The target is a bacterial glutaredoxin.

Target sequence: MSQTAKVTMVKKNPCPYCERAMTFFENRGVKVDLIDLTGKPDELMEWKTRTGWMTVPIIMIGDKLIGGYTDLKALDEEGTLDALLKG

Starting nanobody, numbered sequentially rather than by an antibody scheme: EVQLVESGGGVVQPGGSLRLSCAASGFTIRFYWMSWVRQAPGKGPEWVSRIVGVRGTTYYADSVKGRFTISRDNSKNTLYLQMNSLRPEDTALYYCARWDVLRGEIDSSSQGTLVTVSS

Every structure and every effect on binding described here is computed, not measured.

The first variant makes V52->P in the starting design, which serves as the parent until a variant outranks it. The binder's valine rests against target G52, W53 and L65. Predicted affinity falls sharply. No reliable pose emerges, so the cause can only be inferred: proline removes a backbone NH and may distort the start of CDR2.

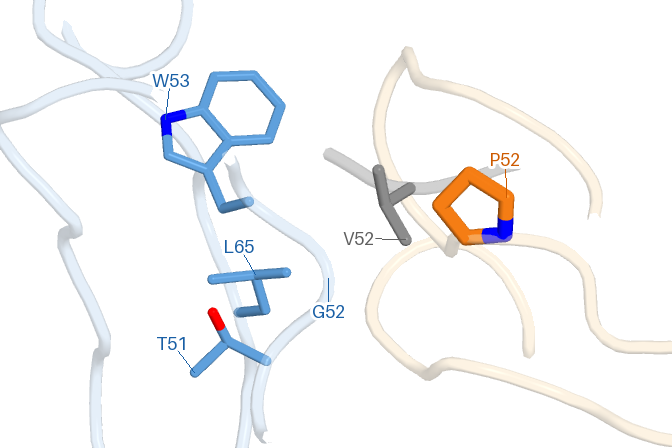
V52->P beside target T51, G52, W53 and L65, with the old side chain gray, the new one orange and target residues blue. Here and below, any dashes link polar atoms that lie close in one sampled model; some don't hold up in repeat predictions, and the text doesn't count them.

R30->N replaces a CDR1 arginine that forms a salt bridge with E78, on a target helix. The calculation strongly disfavors it. The complex cannot be placed with confidence, but a short, neutral asparagine is unlikely to replace either the reach or the charge of arginine.

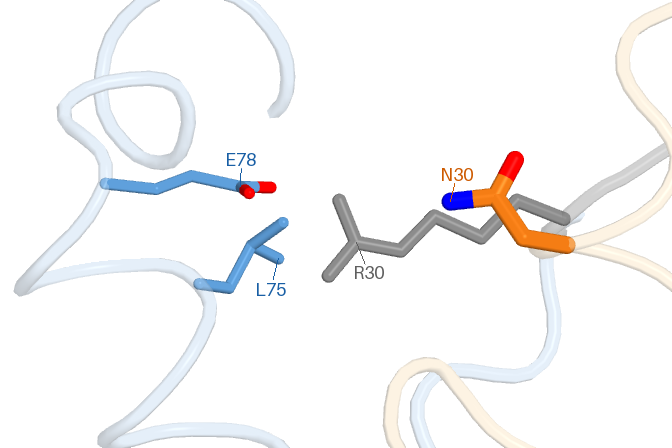
R30->N, shown with target L75 and E78.

R30->T exchanges the same partner of target E78 for a small, branched residue. This variant ranks far worse than the parent. Threonine makes no lasting contact, and binder V54 loses its packing against target L75, suggesting that the salt bridge also helps seat the neighboring loop.

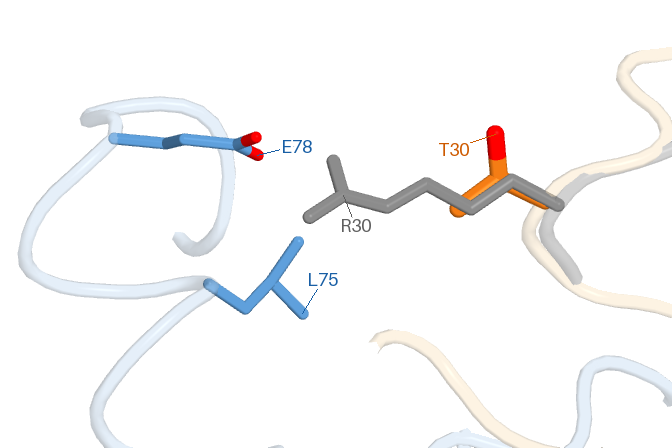
R30->T near target L75 and E78.

V52->T puts a hydroxyl in place of one methyl of the valine lying against target G52, W53 and L65. Predicted binding is much weaker, and there is no dependable pose to inspect. Since the two side chains have nearly the same shape, the likely cost is burying a polar group against a hydrophobic surface.

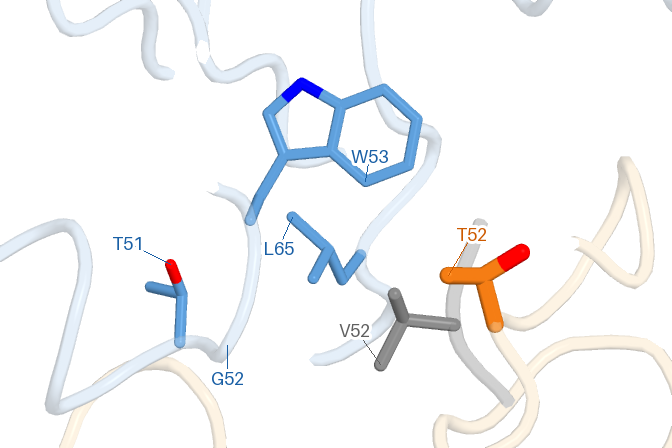
V52->T with target T51, G52, W53 and L65.

W33->L shrinks a binder tryptophan that lies on target T51 and G52, where a helix gives way to a loop. Predicted affinity rises greatly, and this variant becomes the parent. The leucine only grazes target R50, T51 and G52, and the new contacts appear in CDR3: binder V101 gains a backbone hydrogen bond to target R50, while binder L102 moves from target D63 to M60, a more natural partner for leucine. The bulky indole may have been keeping CDR3 from settling.

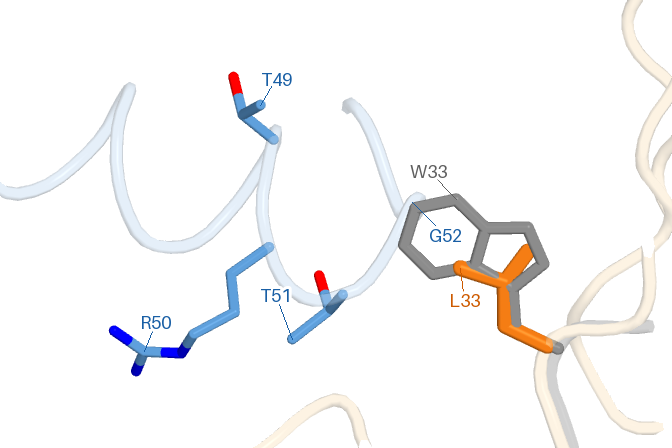
W33->L beside target T49, R50, T51 and G52.

Y59->R + V101->I changes a binder tyrosine that contacts target M54, along with the valine that touches target T51 and M60 and makes the backbone bond to target R50. The ranking is essentially unchanged. Both new residues keep those contacts, and isoleucine also reaches target L65. However, binder T57 leaves target W53 and binder L102 leaves M60, so gains and losses may cancel. The parent is retained.

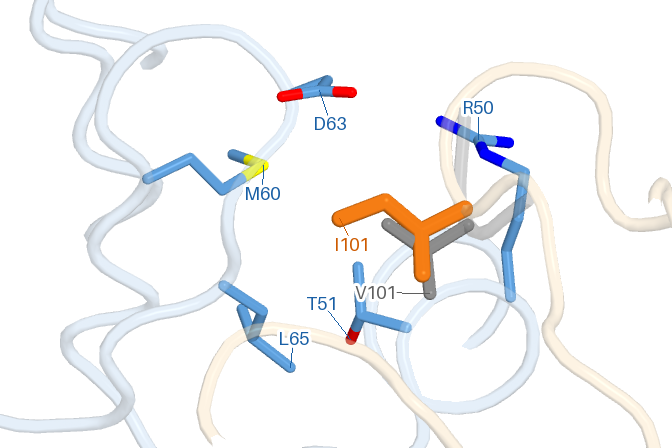
V101->I among target R50, T51, M60, D63 and L65.

V52->A + Y59->R trims the valine, which in this parent contacts target W53 and L65, and again replaces the tyrosine on target M54. Predicted affinity decreases. Arginine still lies on M54, but alanine only brushes target T51, W53 and L65. The binder's own R50 gains a hydrogen bond to the backbone of target T49, while the V101 backbone bond and the L102 contact with target M60 disappear. Underfilling at position 52 is a plausible cause, though neither substitution is tested alone.

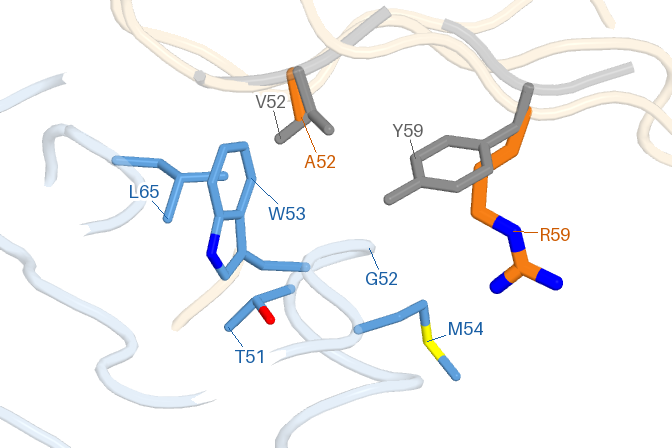
V52->A + Y59->R with target T51, G52, W53, M54 and L65.

R55->S shortens a binder arginine that runs along target helix residues T70, D71 and A74, making both a salt bridge and a backbone hydrogen bond with D71. The variant ranks worse. Serine keeps the backbone bond and adds a hydrogen bond to D71, but the salt bridge and packing are gone, as is the bond from binder V101 to target R50. A small polar group apparently cannot replace a long, charged one here.

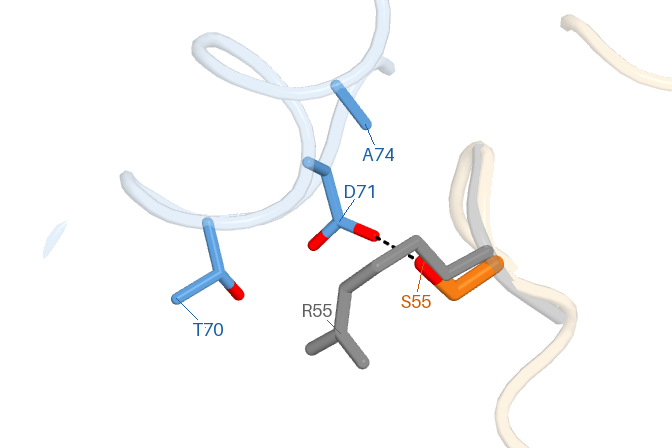
R55->S against target T70, D71 and A74.

F31->V + L33->F moves aromatic bulk within CDR1. In the parent, F31 contacts target K64, L75 and L84 and pairs backbones with the target strand at L65, while L33 only skims target R50, T51 and G52. Predicted affinity falls steeply. V31 keeps the backbone bond and touches K64 and I66, but no longer reaches L75 or L84, and F33 presses on T51 and G52. Among other shifts, binder D100 comes close to the like-charged target D63, binder R55 leaves target A74, and V101 loses its backbone bond. Lost reach at 31 and restored bulk at 33 could both contribute.

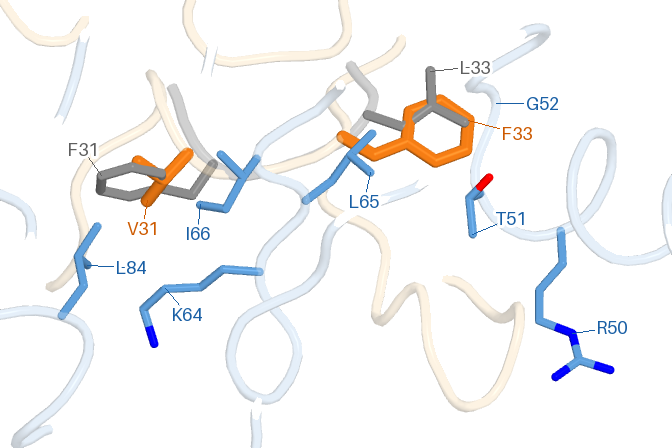
F31->V + L33->F with target R50, T51, G52, K64, L65, I66 and L84.

Y32->H alters a binder tyrosine that leans on target D63 and hydrogen bonds to it. Predicted binding is about the same, and the parent stays. Histidine makes only glancing contact with D63, which suggests that the tyrosine's hydrogen bond contributes little.

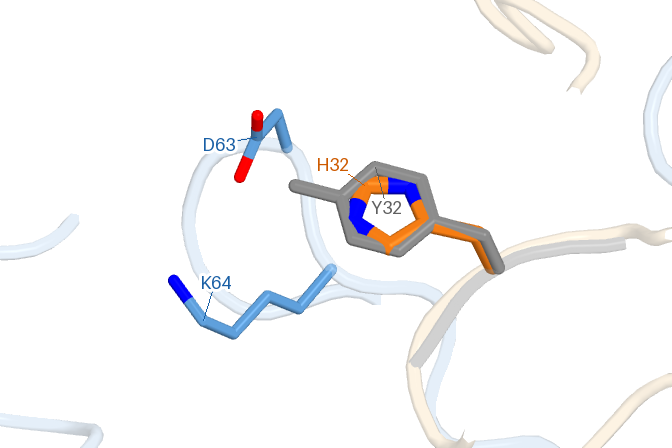
Y32->H next to target D63 and K64.

I29->L + F31->Y changes an isoleucine with no persistent target contact, together with the phenylalanine that touches target K64, L75 and L84 and bonds to the L65 backbone. The calculation favors the pair, and both are carried forward. L29 still makes no stable contact. Y31 keeps K64, L84 and the backbone bond, though not L75, and binder R55 gains a hydrogen bond to target T70. A subtle reseating of the loops may be responsible, but the gain cannot be assigned to either substitution.

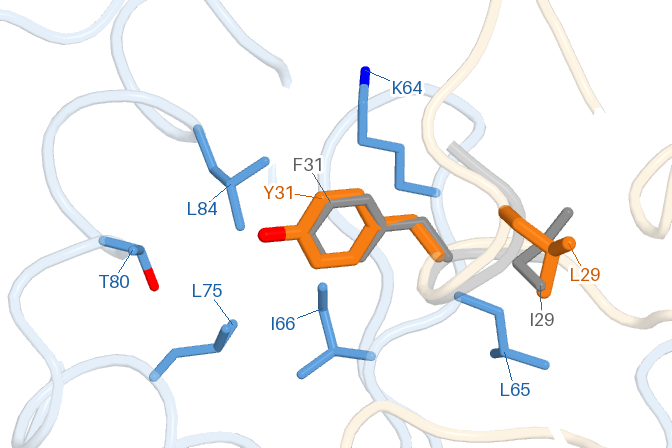
I29->L + F31->Y with target K64, L65, I66, L75, T80 and L84.

Y59->F removes the hydroxyl from the binder ring resting on target M54. Predicted affinity holds roughly level, and the substitution is not kept. Phenylalanine also contacts M54, so the hydroxyl seems dispensable, even though binder R55 loses its hydrogen bond to target T70.

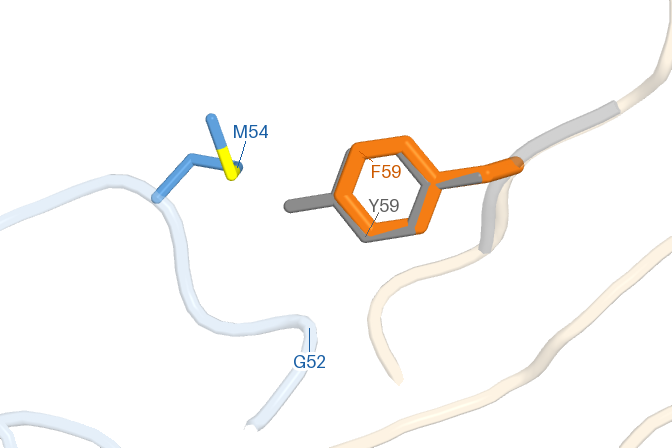
Y59->F beside target G52 and M54.

R30->S + Y59->F combines that same change at target M54 with replacement of the arginine paired with target E78. The pair ranks far worse. F59 stays on M54, but serine finds no stable partner. Binder L33 gains contact with target T51, while binder V54 loses its packing on target I66 and R55 its bond to T70. Because Y59->F alone is neutral in this parent, the loss points to position 30.

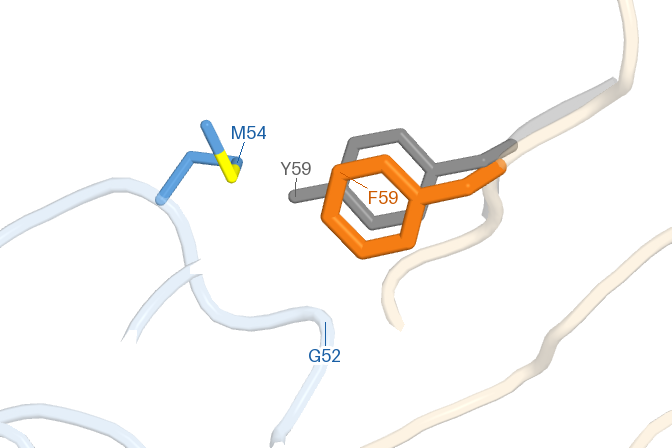
The Y59->F substitution of this pair, with target G52 and M54.

R30->H offers target E78 an imidazole in place of its arginine partner. Predicted binding is far weaker. Histidine holds no lasting contact, and no other contact is lost, making this the clearest sign that the salt bridge itself matters. Histidine is probably too short, and it is mostly uncharged at neutral pH.

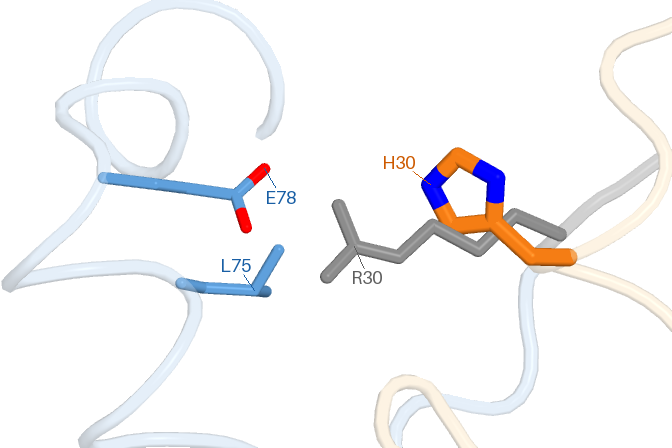
R30->H facing target L75 and E78.

T57->I makes the binder residue lying against target W53 more hydrophobic. The calculation shows no real preference, so the parent stands. Isoleucine keeps the W53 contact and binder V52 gains one with target G52, but binder R55 loses its bond to target T70 and its contact with A74. Extra hydrophobicity here appears to bring no net benefit.

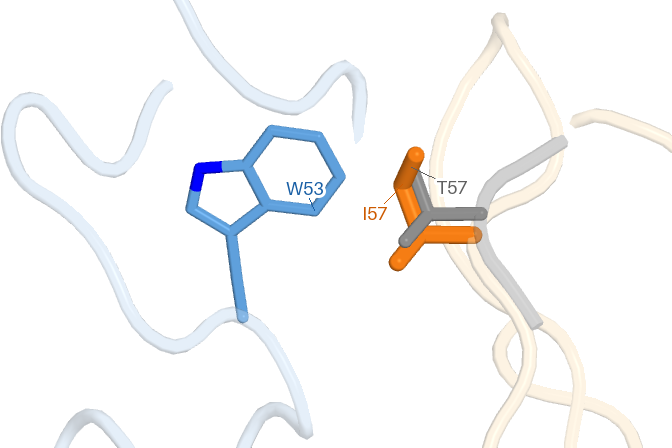
T57->I against target W53.

V52->L enlarges the valine that sits on target W53 and L65. This variant is disfavored by the calculation. Leucine keeps both contacts and adds target G52, yet binder Y59 comes off target M54 and V101 loses its backbone bond to target R50. The larger side chain probably pushes other parts of the interface out of position.

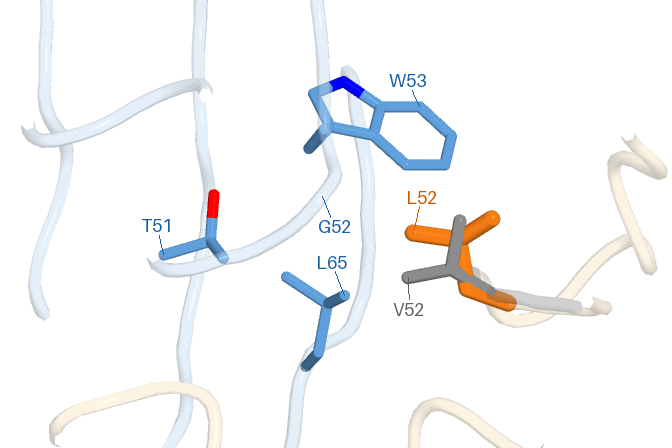
V52->L among target T51, G52, W53 and L65.

T57->R puts a long, charged side chain where threonine touches target W53. Predicted affinity increases, and the substitution is kept. Arginine preserves the W53 contact and extends to target T55, packing against it and forming a hydrogen bond. Since isoleucine at this position is neutral, the benefit likely comes from reaching a polar partner farther along the target loop.

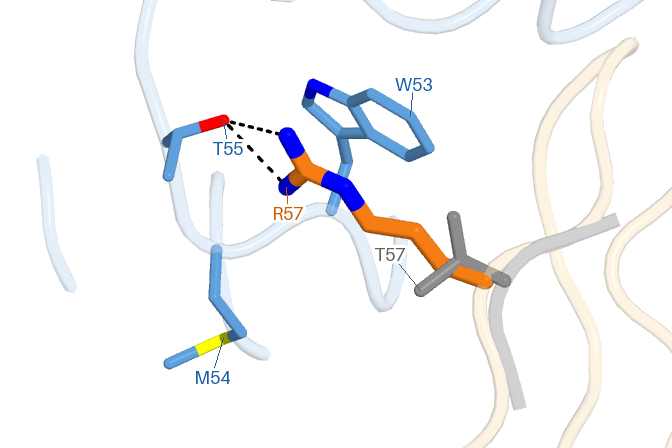
T57->R with target W53, M54 and T55.

The best design overall carries I29->L + F31->Y + W33->L + T57->R. It ranks far better than the starting nanobody, and its interface is predicted with confidence.

Final sequence: EVQLVESGGGVVQPGGSLRLSCAASGFTLRYYLMSWVRQAPGKGPEWVSRIVGVRGRTYYADSVKGRFTISRDNSKNTLYLQMNSLRPEDTALYYCARWDVLRGEIDSSSQGTLVTVSS

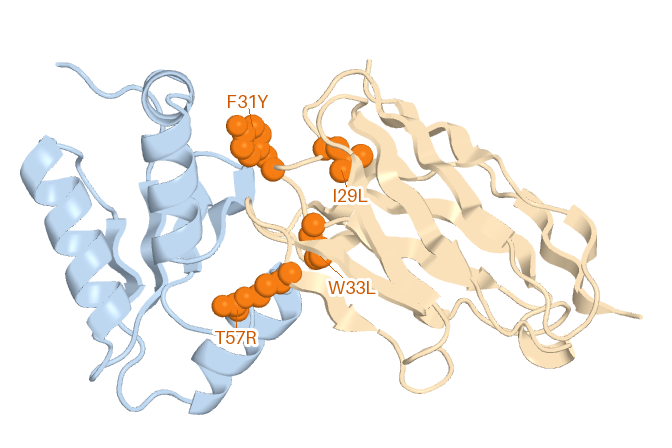
The final complex, with the target pale blue, the binder pale orange and the side chains that differ from the start as orange spheres.

Against this glutaredoxin, the predictions favor a binder that pairs backbones with the target strand, through binder 31 at L65 and binder V54 at I66, and surrounds that pairing with well-fitted packing. Position 31 is best served by an aromatic ring that reaches target L84, although it is only varied alongside other substitutions. Position 52 prefers valine against target W53 and L65. Three binder arginines extend the interface: R30 pairs with target E78, R55 lies along target T70, D71 and A74, and R57 spans target W53 and T55. Leucine is preferred to tryptophan at 33, probably because it lets binder V101 and L102 settle against target R50 and M60. Binder positions 32 and 59 tolerate the conservative changes tried.

The predictions argue against shorter, uncharged residues at 30 or 55, against a bulky ring at 33, and against proline, polarity or a change of size at 52. They also caution that an added local contact may bring no gain when it comes with losses elsewhere in the interface.